Client: The target is the molybdopterin synthase sulfur carrier subunit from Desulfobacula.

Target sequence: MEITIRLTKSLARLNHDQKDTVRSLSDGCDLAKLIELLDQDMSGIKKTLINHNGDINDSINIYVNGENVRYLQGTGTTLSDGDHIGIIPAAAAG

Starting nanobody: EVQLQASGGGFVQPGGSLRLSCAASGYTRFLYAVGWFRQAPGKEREFVSAINLRGGPRTYYADSVKGRFTISRDNSKNTVYLQMNSLRAEDTATYYCAPLYGFAEGDIEADEDYWGQGTQVTVSS

This is the structural model for those sequences.
Amino acid sequence: MEITIRLTKSLARLNHDQKDTVRSLSDGCDLAKLIELLDQDMSGIKKTLINHNGDINDSINIYVNGENVRYLQGTGTTLSDGDHIGIIPAAAAG
Amino acid sequence: EVQLQASGGGFVQPGGSLRLSCAASGYTRFLYAVGWFRQAPGKEREFVSAINLRGGPRTYYADSVKGRFTISRDNSKNTVYLQMNSLRAEDTATYYCAPLYGFAEGDIEADEDYWGQGTQVTVSS
Repeated sequence: MEITIRLTKSLARLNHDQKDTVRSLSDGCDLAKLIELLDQDMSGIKKTLINHNGDINDSINIYVNGENVRYLQGTGTTLSDGDHIGIIPAAAAG
Repeated sequence: EVQLQASGGGFVQPGGSLRLSCAASGYTRFLYAVGWFRQAPGKEREFVSAINLRGGPRTYYADSVKGRFTISRDNSKNTVYLQMNSLRAEDTATYYCAPLYGFAEGDIEADEDYWGQGTQVTVSS
């Protein structure tokens, strides 16, 4: 399956300053697997997105097709072909 | 990189109508949804309306504009429209369009790194 990802400018610095990127995953993979794949190319991004307990950091929002994954299955949210992932610092995480 | 250009503003009397356009160019396949926002002098930017660009159209409206404003899209032109009817003085603002990360009822999150130049709407008698 093919996943489109949009990063804020601050996170895009880990991706050669490119906000938009694409990844290919096996069918049935979840967000946790996507984050591991991203970390292979964007050194440090997993540590930015995921705390030591394996949960998404409170300072980060991740959206799947516009829906915040905190209202889905978090890092266990299953992905589908053509999904759009938005990754942005949480404004309210002050 | 994707770029959005807002246009179609102007001067109109109360009760009048305007149609705003938000034209997308560049890497448009990475756009999921677009939102309209507005800011009057001395006030914070506020959400107006939003529409997705992928799949069947879904729309959201701020309560202050429901029934008066209609958002639509033309994917063949990579353009989103905001039809504004029954305009009031309080609709006077600079209107901006921006890509969205969050696109859910009560959870609209714009791309804070991009606001571009807006288009001025002035409603005055």

Consultant: All structures and binding effects discussed here are computed predictions, not experimental measurements.

Client: What does V34I+Y101F do?

Consultant: The binder's V34, in CDR1, has no steady target contact. Its Y101, in CDR3, lies against target R6, T8, Y63, G86 and I88 and hydrogen-bonds to L7's backbone. The pair is predicted to improve binding, making this the incumbent. F101 trades that bond for packing against L7, and binder F30 gains a backbone hydrogen bond to target R6. The patch may prefer a nonpolar ring, though neither mutation is isolated.

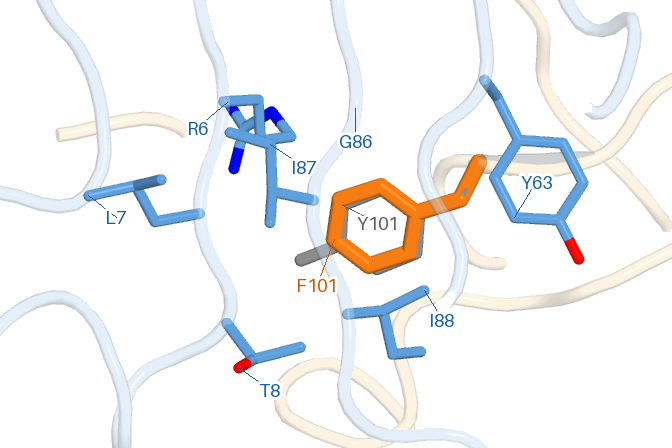
Y101F, old side chain gray and new orange, with target R6, L7, Y63 and I88 in blue. The close-ups each come from a single predicted structure, whose polar contacts are dashed; the text goes by what most predictions agree on, which may be fewer bonds.

Client: And Y32W+F101Y?

Consultant: Y32, in CDR1, touches target N65, G66 and H84 and hydrogen-bonds to N65's backbone; F101 covers the patch just described. Predicted binding is reduced. W32 keeps the packing without the bond, while Y101 leaves target L7 and bonds to T8's backbone. Either change could be responsible.

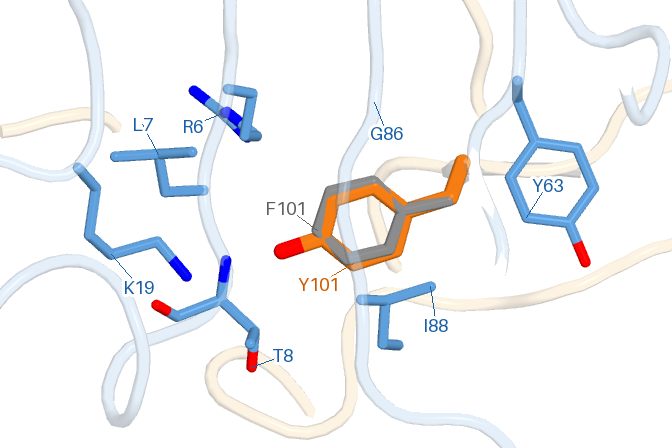
F101Y beside target R6, L7, T8 and Y63.

Client: What about F101Q+F103L?

Consultant: Alongside F101's packing, binder F103 makes a backbone-to-backbone hydrogen bond with target G66. This is a far poorer predicted binder. No reliable pose emerges, so blaming the lost rings is only an inference.

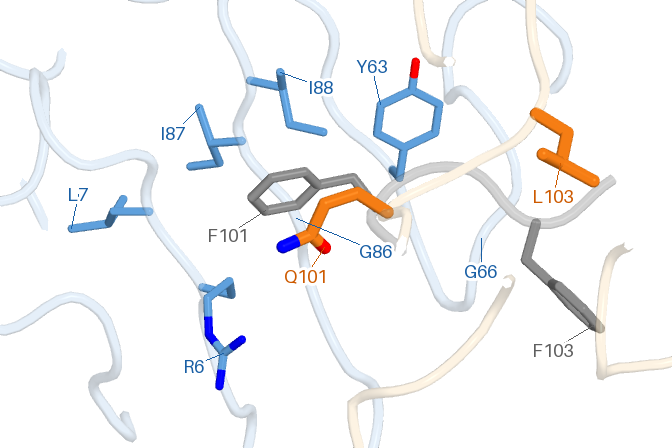
F101Q+F103L with target Y63, G66 and I88.

Client: How does Y32E+R54S fare?

Consultant: Y32 sits by target N65, while R54, in CDR2, rests on target H84 and hydrogen-bonds to T4 and G82's backbone. The result is a predicted loss. E32 keeps only its packing with N65 and S54 has no lasting contact, so both may loosen the hold around H84.

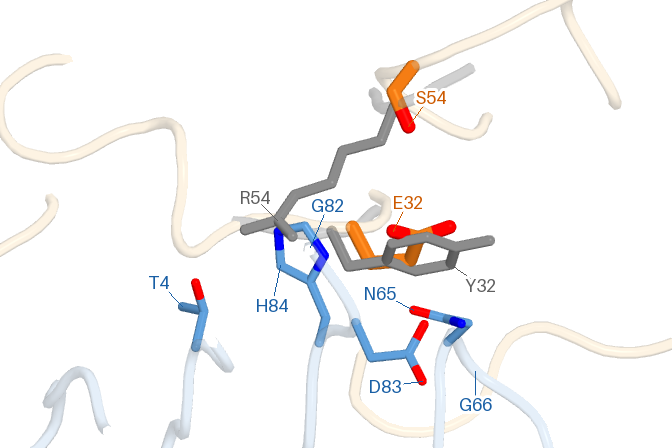
Y32E+R54S near target T4, N65, G82 and H84.

Client: What happens with F101E alone?

Consultant: It replaces the ring lying across target R6, L7, T8, Y63, G86 and I88, and is predicted to impair binding severely. E101 forms a salt bridge with R6 but loses L7, T8 and G86. A charge pair apparently cannot repay that lost packing.

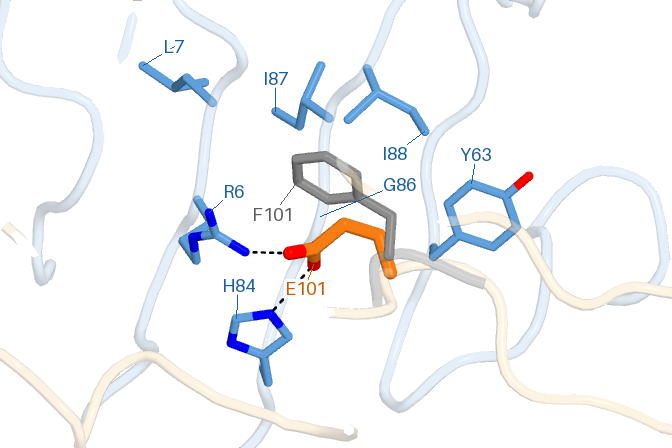
F101E among target R6, L7, Y63 and I88.

Client: And F101I+D107N?

Consultant: F101 spans its patch, whereas D107, also in CDR3, only grazes target Y63, N68 and Y71. Predicted binding is greatly reduced. N107 stays marginal, and I101 retains target Y63, G86 and I88 but not R6, L7 or T8. Isoleucine is hydrophobic, but probably lacks the ring's reach.

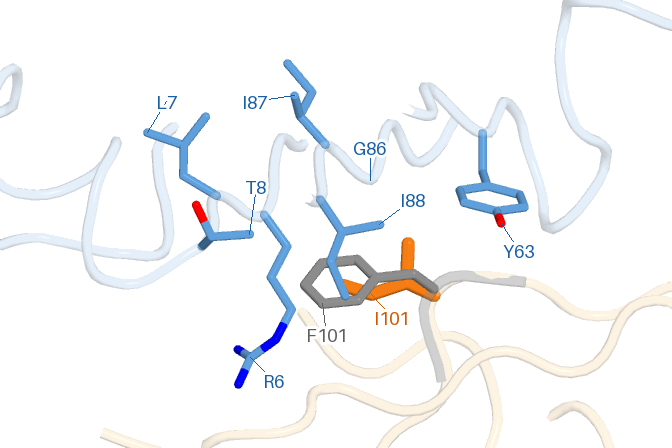
F101I with target R6, L7, T8 and Y63.

Client: What does R29G+Y32H give?

Consultant: R29, in CDR1, brushes target E2, T4 and V22; Y32 meets target N65, G66 and H84. The pair is predicted to diminish binding. G29 stays peripheral, and H32 keeps the bond to N65 but loses G66. The smaller ring may fit less fully, though R29G could contribute.

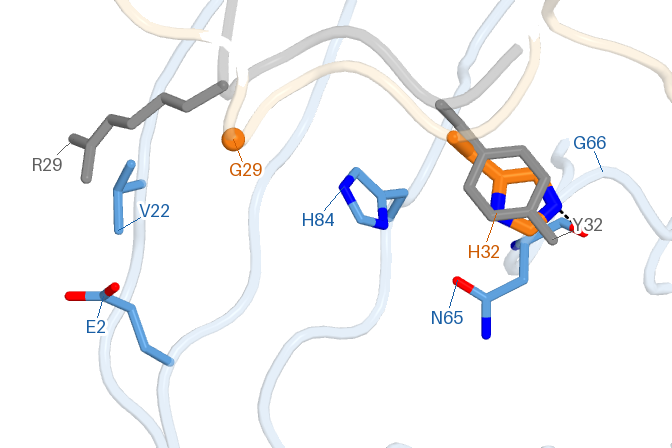
R29G+Y32H near target E2, V22, N65 and G66.

Client: How about F101I+Y114H?

Consultant: F101 reaches from target R6 to Y63, and Y114, in CDR3, hydrogen-bonds to that R6 and leans on target K19. A large predicted loss follows. H114 keeps the bond but not K19, while I101 again misses R6, L7 and T8, a plausible shared cause.

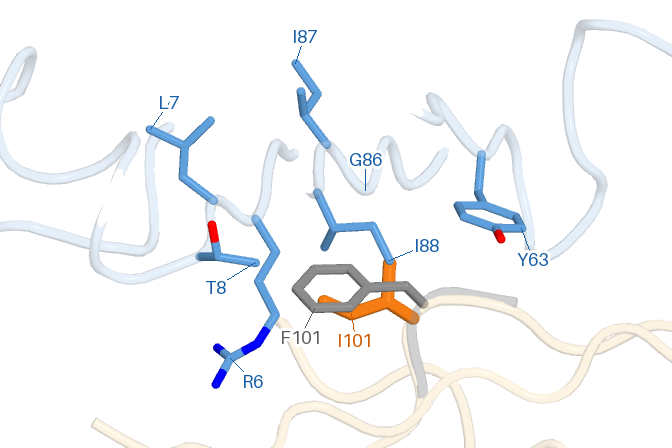
F101I beside target R6, Y63, G86 and I88.

Client: What comes of L31I+A104S?

Consultant: L31, in CDR1, lightly touches target R6 and H84, and A104, in CDR3, skims target G66 and E67. Predicted binding is essentially unchanged, so the incumbent stays. Both replacements make only glancing contact, which may be why they are tolerated.

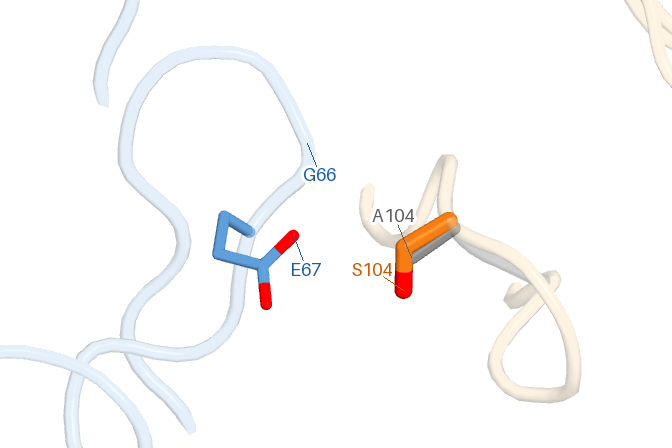
A104S next to target G66 and E67.

Client: And Y114F by itself?

Consultant: This removes the hydroxyl from the tyrosine contacting target R6 and K19. Predicted binding holds about level, and the mutation is not kept. F114 packs against R6 without a hydrogen bond, suggesting that the bond adds little or the packing compensates.

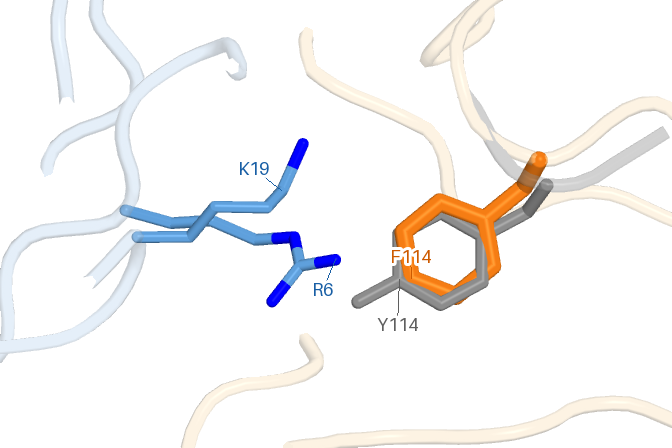
Y114F with target R6 and K19.

Client: What about F30I+F101I?

Consultant: F30, in CDR1, lies against target T4, D20 and T21, with backbone hydrogen bonds to R6 and H84; F101 occupies its usual patch. Together the mutations are predicted to diminish binding sharply. I30 packs with T4, R6 and D20 and keeps the H84 bond. I101 shows the same shrunken footprint, which likely contributes.

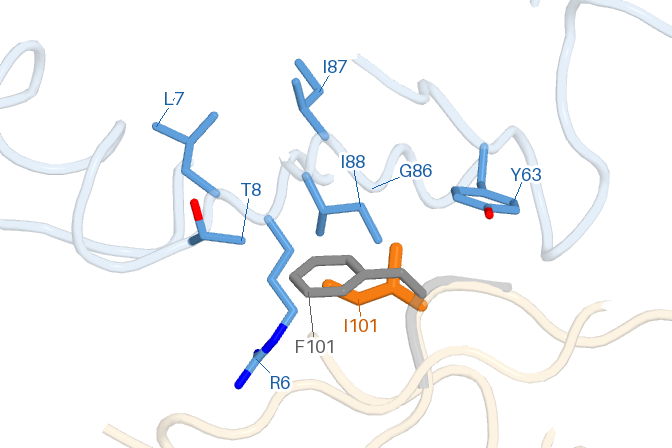
F101I among target L7, T8, Y63 and I88.

Client: How does L31G+G102M turn out?

Consultant: L31 has faint contact with target R6 and H84, as G102, in CDR3, has with target Y63 and G66. It is a much poorer predicted binder, with no dependable pose. Methionine might crowd the loop beside F101, or glycine might slacken CDR1.

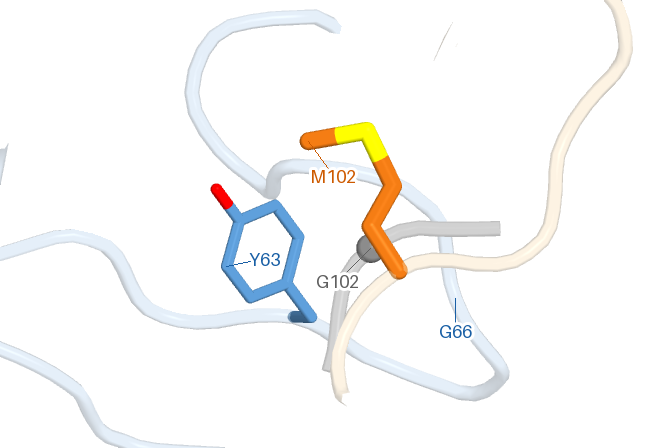
G102M near target Y63 and G66.

Client: And F30T+F101S?

Consultant: These replace the rings lying by target D20 and Y63, respectively. Predicted binding is strongly reduced. T30 hydrogen-bonds to target D20 but leaves T4 and T21, while S101 touches only target Y63 and I88. Small polar side chains probably cover too little surface.

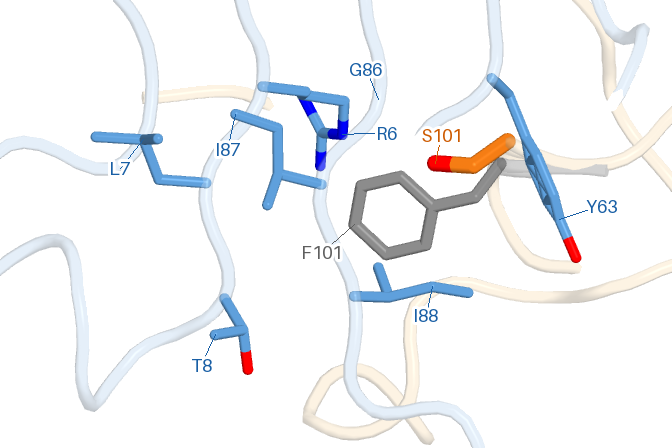
F101S with target R6, Y63, G86 and I88.

Client: What does F101P+G102P do?

Consultant: It alters both the ring on the target's Y63 patch and the adjoining glycine, which grazes target Y63 and G66. The predicted loss is large, and the binder cannot be placed with confidence. Consecutive prolines may distort CDR3 on top of removing the ring.

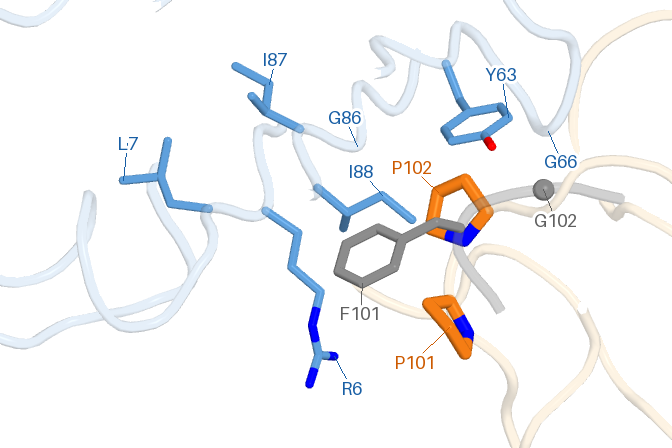
F101P+G102P beside target R6, Y63, G66 and I88.

Client: How about R29G+Y114D?

Consultant: R29 skims target E2, T4 and V22, and Y114 contacts target R6 and K19. This trial is predicted to boost binding and gives the new incumbent. D114 forms salt bridges with both R6 and K19, while G29 just brushes T4. Binder L31 and D113 gain packing with target R6 and K9, respectively, though binder F30 loses its backbone bond to R6. Matching charges is the likeliest reason, but neither mutation is tested alone.

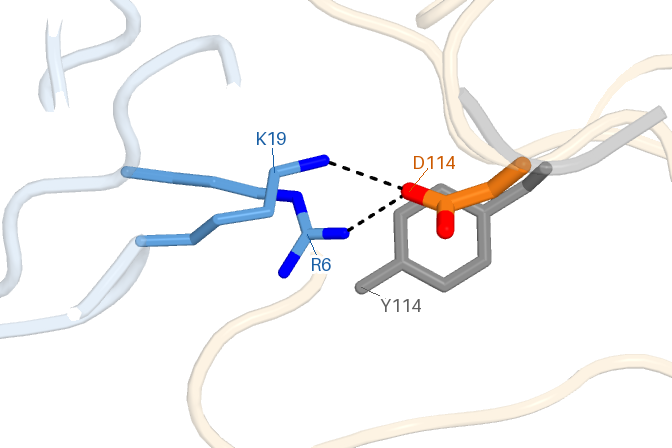
Y114D beside target R6 and K19.

Client: What happens with E109R?

Consultant: E109, in CDR3, rests against target Y63 and I88. Reversing its charge brings a predicted gain, and the mutation joins the incumbent. R109 packs only against Y63. Arginine can pair well with an aromatic ring, but the contacts do not explain the gain.

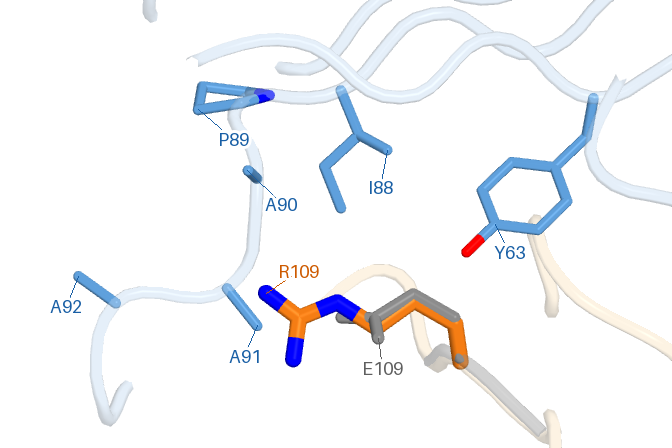
E109R with target Y63, I88 and P89.

Client: And F30L+Y32N?

Consultant: In the incumbent, F30 touches target T4, D20 and V22, and Y32 still meets target N65, G66 and H84. The pair is predicted to impair binding and is dropped. L30 loses V22, while N32 loses G66 and the bond to N65. Both smaller residues probably fill their sites less well.

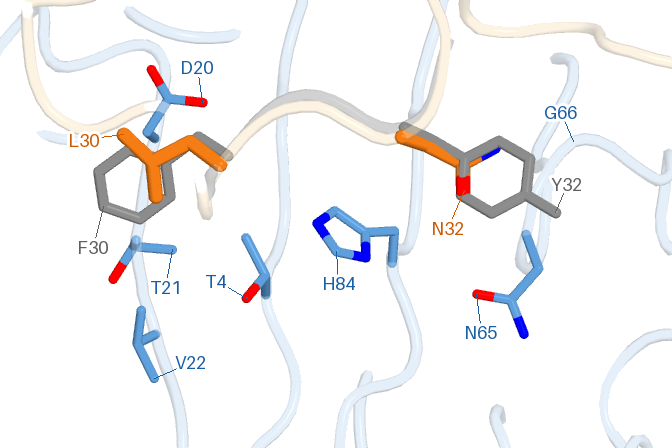
F30L+Y32N near target D20, V22, N65 and G66.

Client: Which design is best overall?

Consultant: The one carrying R29G+V34I+Y101F+E109R+Y114D, a far better predicted binder than the start, with a confidently modelled interface.

Final sequence: EVQLQASGGGFVQPGGSLRLSCAASGYTGFLYAIGWFRQAPGKEREFVSAINLRGGPRTYYADSVKGRFTISRDNSKNTVYLQMNSLRAEDTATYYCAPLFGFAEGDIRADEDDWGQGTQVTVSS

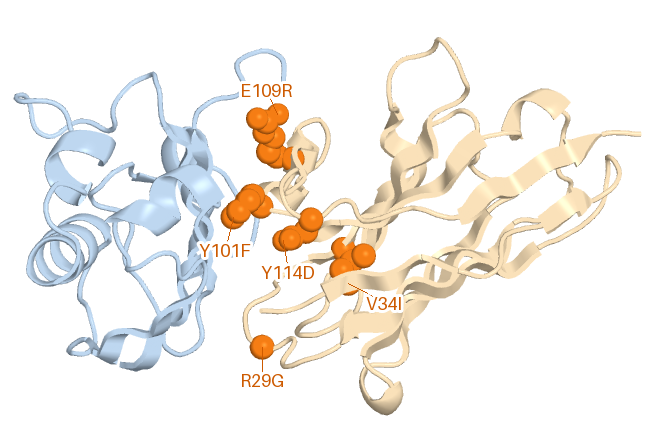
The final complex, target pale blue and binder pale orange, with side chains that differ from the start as orange spheres.

Client: So what does this target want from a binder?

Consultant: The predictions favor phenylalanine at binder position 101, spanning target R6, L7, T8, Y63, G86 and I88. They also favor acidic residues at binder 111, 113 and 114, facing the positive patch formed by target R6 and K19, and arginine over glutamate at 109.

Around these, the preferred binder keeps F30 against target T4, D20 and V22, Y32 against target N65, G66 and H84, and R54 hydrogen-bonded to target G82 and H84. The backbone of binder F103 pairs with that of target G66. Mild changes at binder 31 and 104 appear tolerated.

The predictions argue against glutamate at 101, and every other nonaromatic residue tried there accompanies a large predicted loss. Replacing binder F30, Y32, R54, G102 or F103 also looks unfavorable, although that evidence comes only from paired mutations.